# Nanobody mutations at the surface of a bacterial DUF5655 domain-containing protein

Target, a bacterial DUF5655 domain-containing protein: MLFDHLRDEVMRLDAGITQEVLKLYIAFKAETNFVDVVPQKSRLRLSLNMQFHELVDPKGIAKDVTNVGRWGNGDVEIGFSDLAQLPYIMGLIRQAFEKQMESALV

Starting nanobody (VHH): QVQLVESGGGSVQPGESLRLSCQASGRSFDLFSMAWYRQAPGKQRELVARIMEDGDAKYGDSAWGRFTISRDNTRNTVYLQMTSLNVEDTAVYYCNGVGFDEDDLDDEEDYWGRGTQVTVSS

Folding the sequences together gives this model.
């Protein structure tokens, strides 16, 4: 199942990451949510909790939702529908995690 | 039928506080991501704060730790507590709710209020 593969990779990023299962979505948390996952019929819809201009996305698969009313706490939206995309998408997710951890360092 | 109605806007002096309210009606917004956006004349609409159904909140750069978003799902209401207001906070503030059809998670629903004016002037 596509989500199970994603969950396993996200949880492997750091031992302190937790998963929160909500009625309509799944959140992965460090200090707060850094990626939220909405399971849809043909894809997983990801919201990364980071500013869009901070994202390095050479393939350009992310959408900038900074000032658009979109569900999620992040400025970055990604559609994930193909397991082959997982390594690349994990690179984007890692950026959101690392940005949050940078803010936590004093 | 489904409405978001903002209230609590008005004119204040620099340094004062205001509390905005957004009353939702026509359905429950308990499972929605709720937000406040603002738009000053000649500027793009920008996020002020967003709060998820579980209370997890995010703040835009413009809030500078001065604003607090909260929600009361029993009243179907979202609040924005604004403190230490300055003239740059003058804008129309919009309530926004985004969620999914409970029967179809591919159907993202997006609602906006008409806005409430906040004016900060000496």
């Amino acid at each position: 199942m596509l989500f199970d593969h994603l969950r396993d990779e996200v949880m492997r990023l750091d031992a302190g990451i937790t998963q929160e299962v909500l009625k309509l979505y799944i959140a992965f948390k460090a200090e707060t949510n850094f990626v939220d996952v909405v399971p849809q019929k043909s894809r997983l819809r990801l919201s990364l909790n980071m500013q869009f201009h901070e994202l390095v996305d050479p393939k350009g698969i992310a959408k900038d939702v900074t000032n658009v009313g979109r569900w999620g706490n992040g400025d970055v939206e990604i559609g994930f529908s193909d397991l082959a995309q997982l390594p690349y998408i994990m690179g984007l997710i890692r950026q959101a995690f690392e940005k949050q951890m940078e803010s936590a360092l004093v | 039928q489904v409405q978001l109605v903002e209230s609590g806007g008005g004119s204040v002096q620099p340094g004062e506080s205001l509390r905005l309210s957004c009353q939702a009606s026509g359905r429950s917004f308990d499972l929605f991501s709720m937000a406040w956006y603002r738009q000053a004349p000649g500027k793009q609409r920008e996020l002020v704060a967003r709060i998820m159904e579980d209370g997890d909140a995010k703040y835009g750069d413009s809030a500078w730790g001065r604003f607090t978003i909260s929600r009361d799902n029993t009243r179907n209401t979202v609040y924005l507590q604004m403190t230490s207001l300055n003239v740059e906070d003058t804008a129309v503030y919009y309530c926004n709710g985004v969620g999914f059809d409970e029967d179809d998670l591919d159907d993202e629903e997006d609602y906006w209020g008409r806005g409430t004016q906040v004016t900060v002037s000496s």

The target site combines strand residues, including K29, D36, V38 and R45, with several loops. These include L22 to Y25, Q40 and K41, and a glycine-rich stretch from N67 to D75 that carries W71. Numbering is sequential along each chain and follows no antibody scheme. All structures and outcomes here are computed, so even plausible effects remain unmeasured predictions.

## 1. D104Q and E108D

The CDR3 double mutant D104Q/E108D ranks lower than the starting design. One mutation removes a negative charge and the other shortens an acidic side chain. Neither design has a reliably modelled position on the target, so contacts cannot explain the difference.

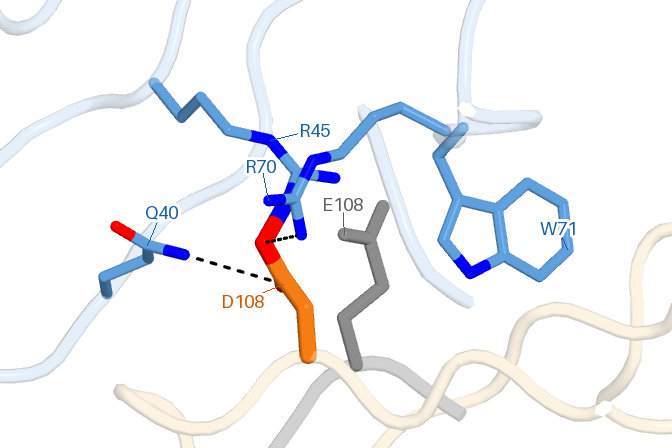
E108D is shown near target Q40, R45, R70 and W71, with the old side chain gray, the new one orange and target residues blue. These views use one predicted model apiece and draw its polar contacts as dashes; the text goes by what most predictions agree on, which may be fewer bonds.

## 2. M52D

M52D, in CDR2, also comes out behind the start in the prediction. A flexible hydrophobic side chain becomes a short, charged one, but with neither complex placed confidently, the cause is uncertain.

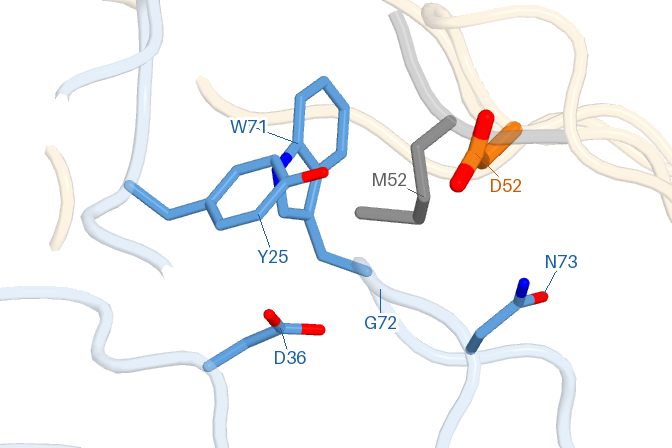
M52D is shown with target Y25, D36 and W71 to N73.

## 3. S33R and V98A

Combining S33R in CDR1 with V98A in CDR3 gives a mutant that ranks far higher and becomes the running best. The binder now adopts a well-defined pose, with its R33 hydrogen-bonded to the backbone of target R70 and its A98 against target R70 and W71. Arginine offers reach and alanine may make room for the loop, but this comparison cannot separate their contributions.

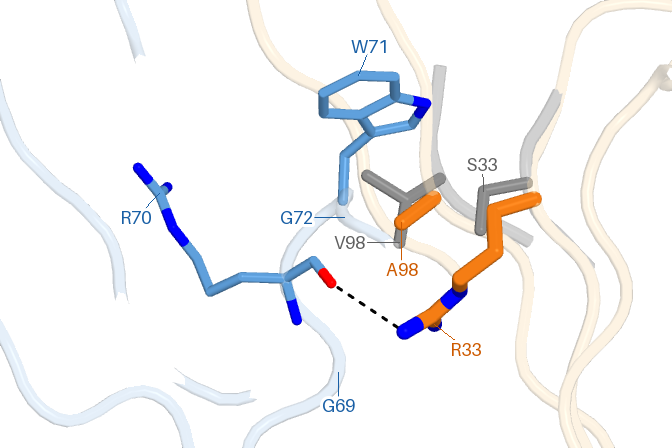
S33R and V98A appear beside target G69 to G72.

## 4. D106W

The CDR3 mutant D106W is predicted to bind far more weakly than the running best. Binder D106 rests against target K41 and hydrogen-bonds to its backbone, whereas with tryptophan the complex has no dependable pose. The large ring probably fits poorly where a small polar group sat.

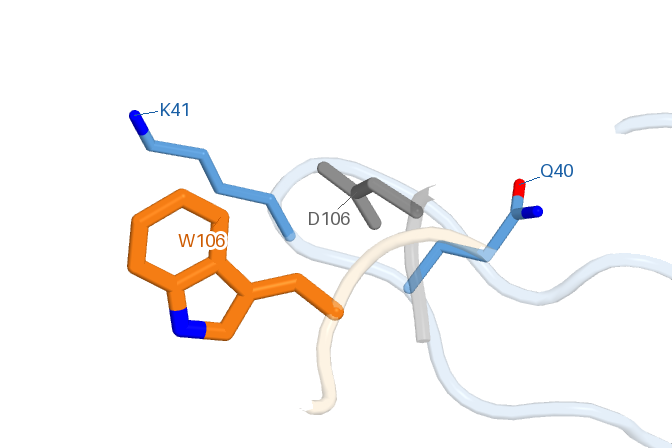
D106W is drawn with target Q40 and K41.

## 5. M52H

M52H ranks lower. The binder's methionine lies against target Y25, W71, G72 and N73. Histidine keeps the contacts with W71 to N73 and adds a hydrogen bond to target D36, but leaves Y25. Together with M52D, this suggests that a pliable nonpolar side chain suits this partly aromatic surface better than a polar one.

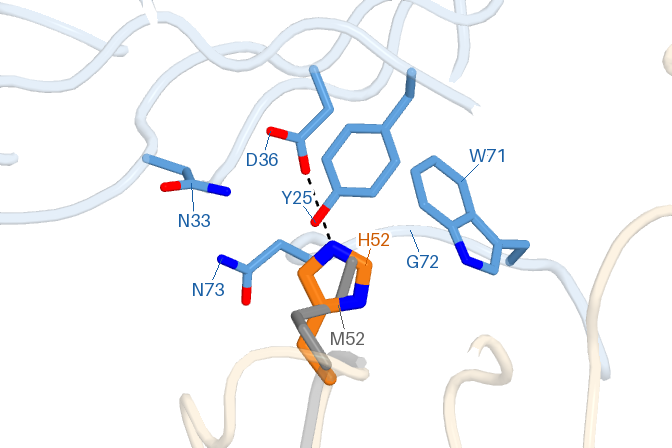
M52H appears among target Y25, D36 and W71 to N73.

## 6. R33S

The reversion R33S comes out behind in the prediction. Serine only grazes target R70 to G72, and the hydrogen bond to the R70 backbone disappears, which supports a contribution from arginine's reach. This mutant differs from the start only by V98A and still has a defined pose, so the alanine appears to help as well.

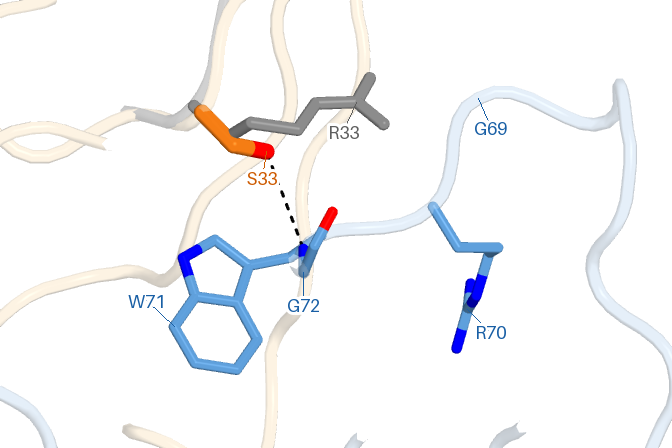
R33S is shown beside target G69 to G72.

## 7. R33N and G99N

With R33N in CDR1 and G99N in CDR3, the design ranks far lower and can no longer be placed with confidence. Asparagine may be too short to replace binder R33 at the target R70 backbone, and may crowd the spot where binder G99 brushes target W71. Either or both could be responsible.

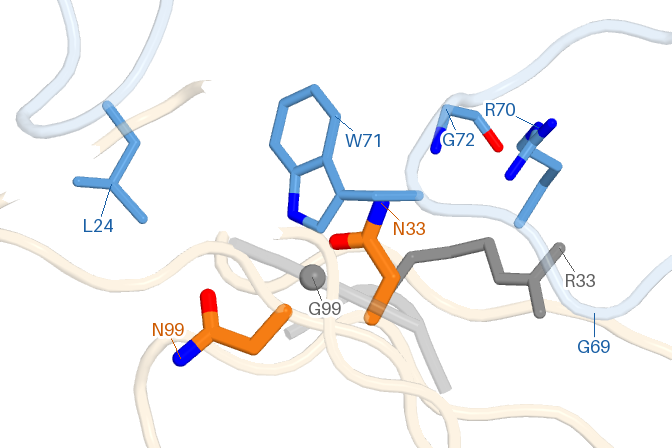
R33N and G99N are drawn with target L24 and G69 to G72.

## 8. L105V

L105V, in CDR3, ranks about level with the running best and is not carried forward. Both side chains contact target L24 and V38, and the binder's backbone hydrogen bond to target Q40 persists. A smaller aliphatic residue seems tolerated, even though binder D104 loses its salt bridge to target K41.

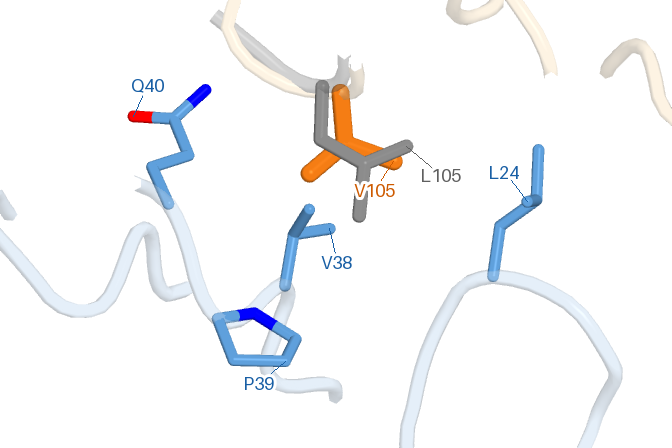
L105V appears with target L24, V38, P39 and Q40.

## 9. K58N

The CDR2 mutant K58N is predicted to bind more tightly and becomes the running best. Lysine hydrogen-bonds to target N49; asparagine keeps that partner and also bonds to target N73, including its backbone. A compact amide that both donates and accepts hydrogen bonds plausibly suits these polar neighbours. Among other shifts, binder E53 gains a hydrogen bond to target W71, and binder D56 a salt bridge to target K29.

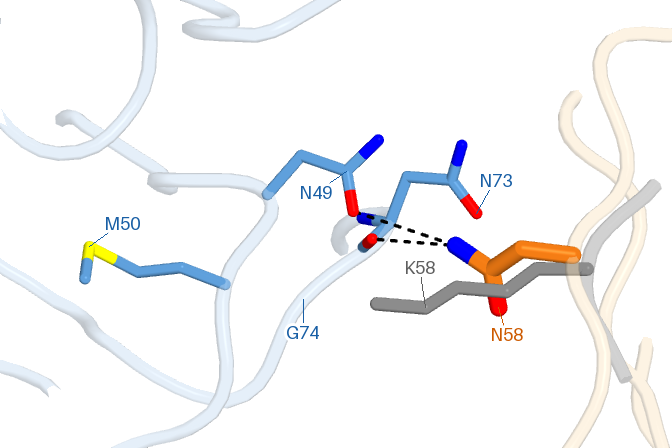
K58N is shown with target N49, M50, N73 and G74.

## 10. E102M and D104H

Together, E102M and D104H in CDR3 rank lower. The original acids form salt bridges with target K23 and K41, respectively. Methionine retains only the packing against target L24, and histidine finds no stable partner. Lost charge pairing is a likely cause, though neither mutation is tested alone.

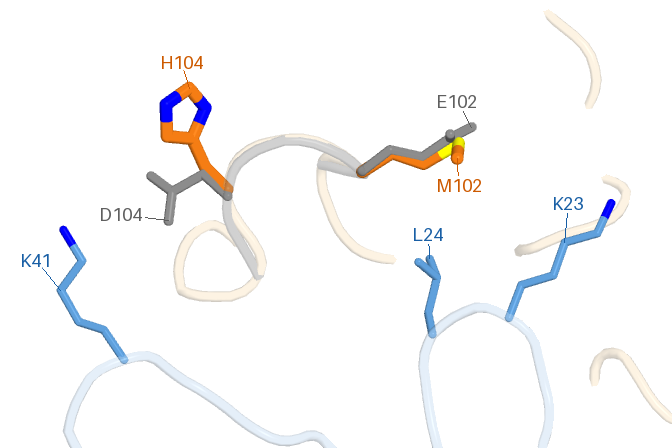
E102M and D104H appear near target K23, L24 and K41.

## 11. R50H

Predicted binding weakens with R50H in CDR2. Arginine lies along target N73 and G74, hydrogen-bonds to the G74 backbone and forms a salt bridge with target D75. Histidine keeps only the N73 contact, probably because it is shorter and mostly uncharged.

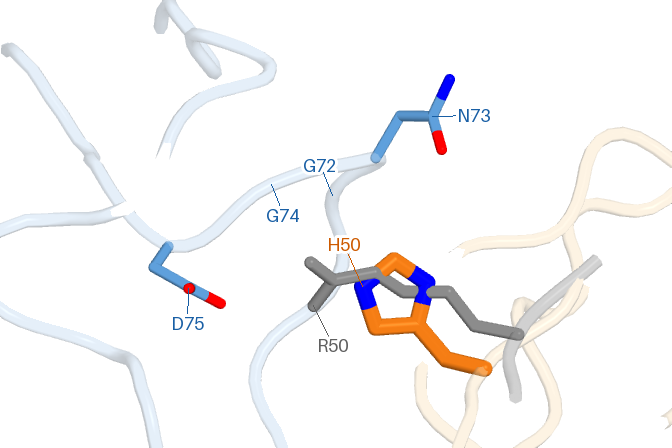
R50H is drawn beside target G72 to D75.

## 12. E53G

E53G, in CDR2, comes out behind in the prediction. Glutamate sits against target Y25 and hydrogen-bonds to target W71, while glycine scarcely reaches Y25. The side chain apparently contributes through both its carbon stem and its polar tip.

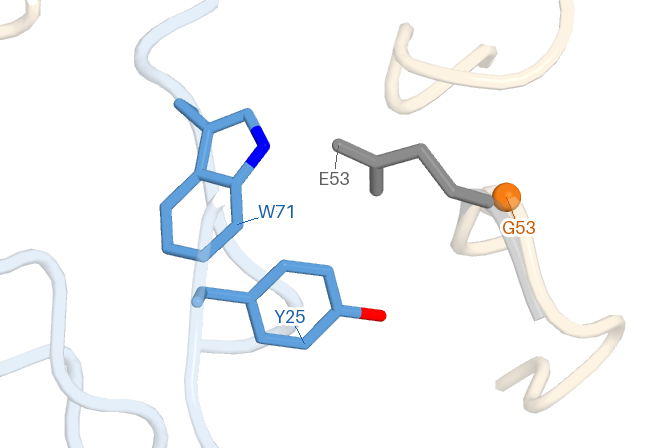
E53G is shown with target Y25 and W71.

## 13. E53F

E53F ranks far lower. Phenylalanine contacts target L22 and Y25 but cannot keep the hydrogen bond to target W71. Binder D54 and D56 also lose their salt bridges to target K29. The ring may disturb the surrounding CDR2 loop, which would explain why it costs more than glycine.

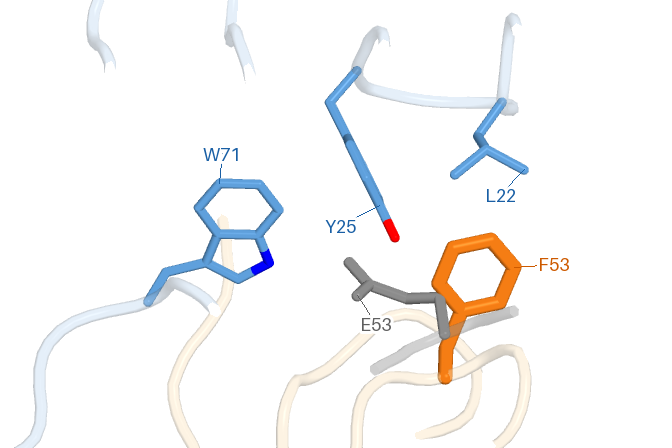
E53F appears with target L22, Y25 and W71.

## 14. R33A

The R33A mutant is predicted to bind more weakly. In the running best, binder R33 now only skims target G69 to G72, whereas alanine packs against target W71, so local contacts do not explain the result. Indirect changes may matter: binder R50 loses target G74, and binder M52 loses target Y25.

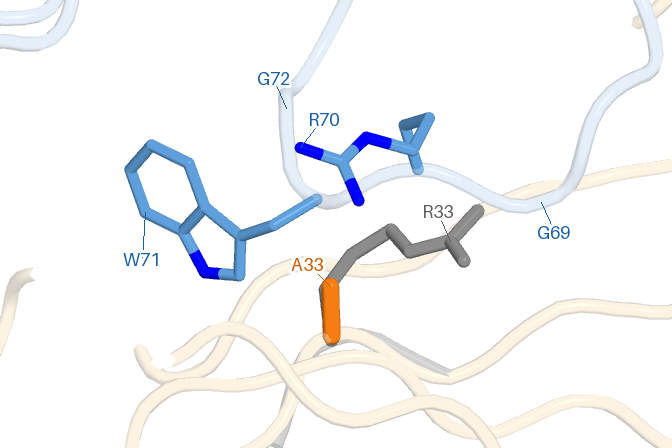
R33A is drawn beside target G69 to G72.

## 15. E53Y

E53Y falls far behind in the prediction. Despite its hydroxyl, tyrosine makes no lasting contact to replace those of glutamate with target Y25 and W71. The binder's framework residues Y37 and R45 also lose contacts with target G69 and N67, respectively. As with phenylalanine, aromatic bulk here seems to unsettle the wider interface.

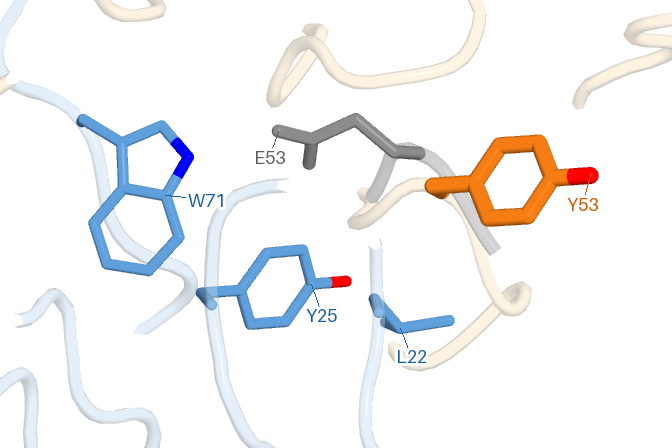
E53Y is shown near target L22, Y25 and W71.

## 16. D110S

D110S, in CDR3, ranks higher and is carried forward. Aspartate hardly meets target G69, while serine hydrogen-bonds to its backbone. A small neutral hydroxyl may sit more easily beside the main chain than a carboxylate does. The gain comes despite losses elsewhere, including the salt bridge from binder D56 to target K29.

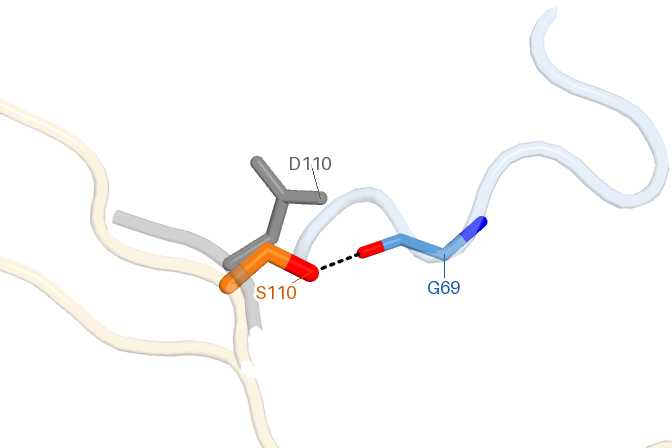
D110S appears beside target G69.

## 17. N96Q

N96Q, also in CDR3, comes out ahead in the prediction and becomes the running best. Asparagine makes only glancing contact with target G69. Glutamine, one methylene longer, packs against it and hydrogen-bonds to its backbone, suggesting that reach matters. Binder S110 gives up its own bond to that backbone, while binder R33 and R50 gain bonds to the main chain of target G72 and G74, respectively.

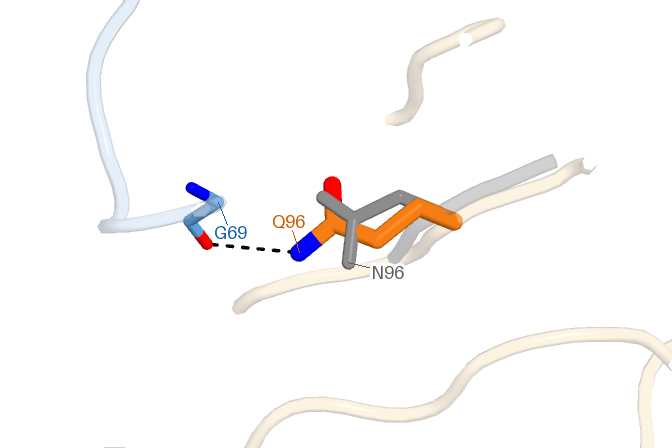
N96Q is drawn with target G69.

## 18. R33M

R33M ranks lower. Methionine preserves the packing against target W71 and G72 but loses arginine's hydrogen bonds to the backbone of target G69, R70 and G72. Considering serine and alanine as well, the position appears to favor length combined with hydrogen-bond donors.

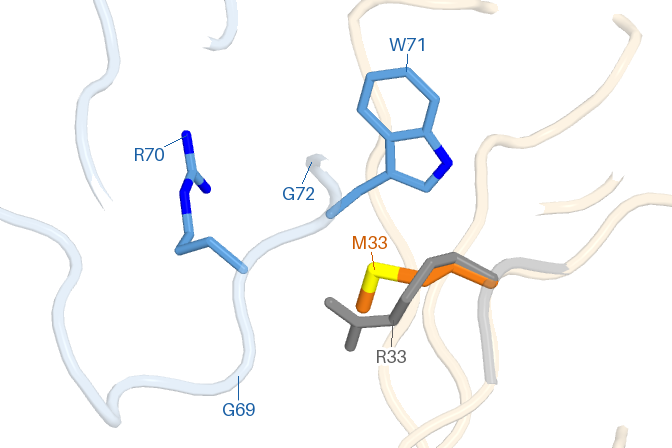
R33M is shown beside target G69 to G72.

## The resulting design

The overall best is mutant 17, which carries S33R, K58N, N96Q, V98A and D110S. It ranks far higher than the start, and its interface is predicted with confidence.

Final sequence: QVQLVESGGGSVQPGESLRLSCQASGRSFDLFRMAWYRQAPGKQRELVARIMEDGDANYGDSAWGRFTISRDNTRNTVYLQMTSLNVEDTAVYYCQGAGFDEDDLDDEESYWGRGTQVTVSS

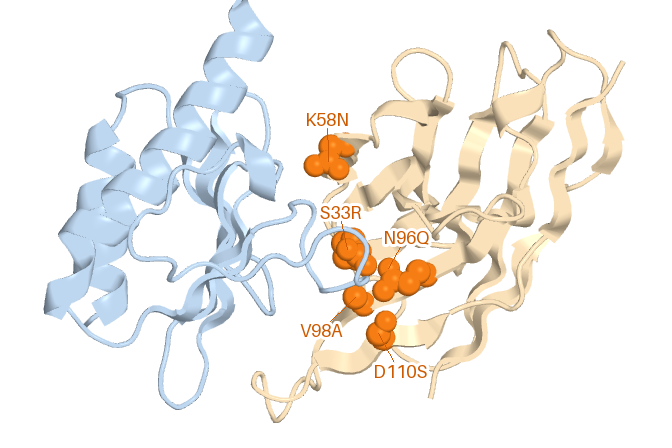
The whole complex is shown with the target pale blue, the binder pale orange and side chains that differ from the start as orange spheres.

## What the target wants from a binder

The predictions favor a binder that hydrogen-bonds to the backbone of the target's N67 to D75 loop while packing around W71. On the binder, that means long arginine donors at 33 and 50, neutral amides at 58 and 96, flexible methionine at 52 and small residues at 98 and 110. Glutamate is preferred at 53, where it meets target Y25 and W71.

Around this core, the modelled interface pairs binder acids with target bases: D54 and D56 with K29, E102 with K23, D104 with K41, and E108 with R45 and R70, although these pairs are not tested individually. Either leucine or valine at binder position 105 covers target L24 and V38.

The predictions weigh heavily against aromatic residues at binder position 53, tryptophan at 106 and paired asparagines at 33 and 99. They also disfavor replacing R33 or R50, placing aspartate or histidine at 52, and removing the acids at 102 and 104 together.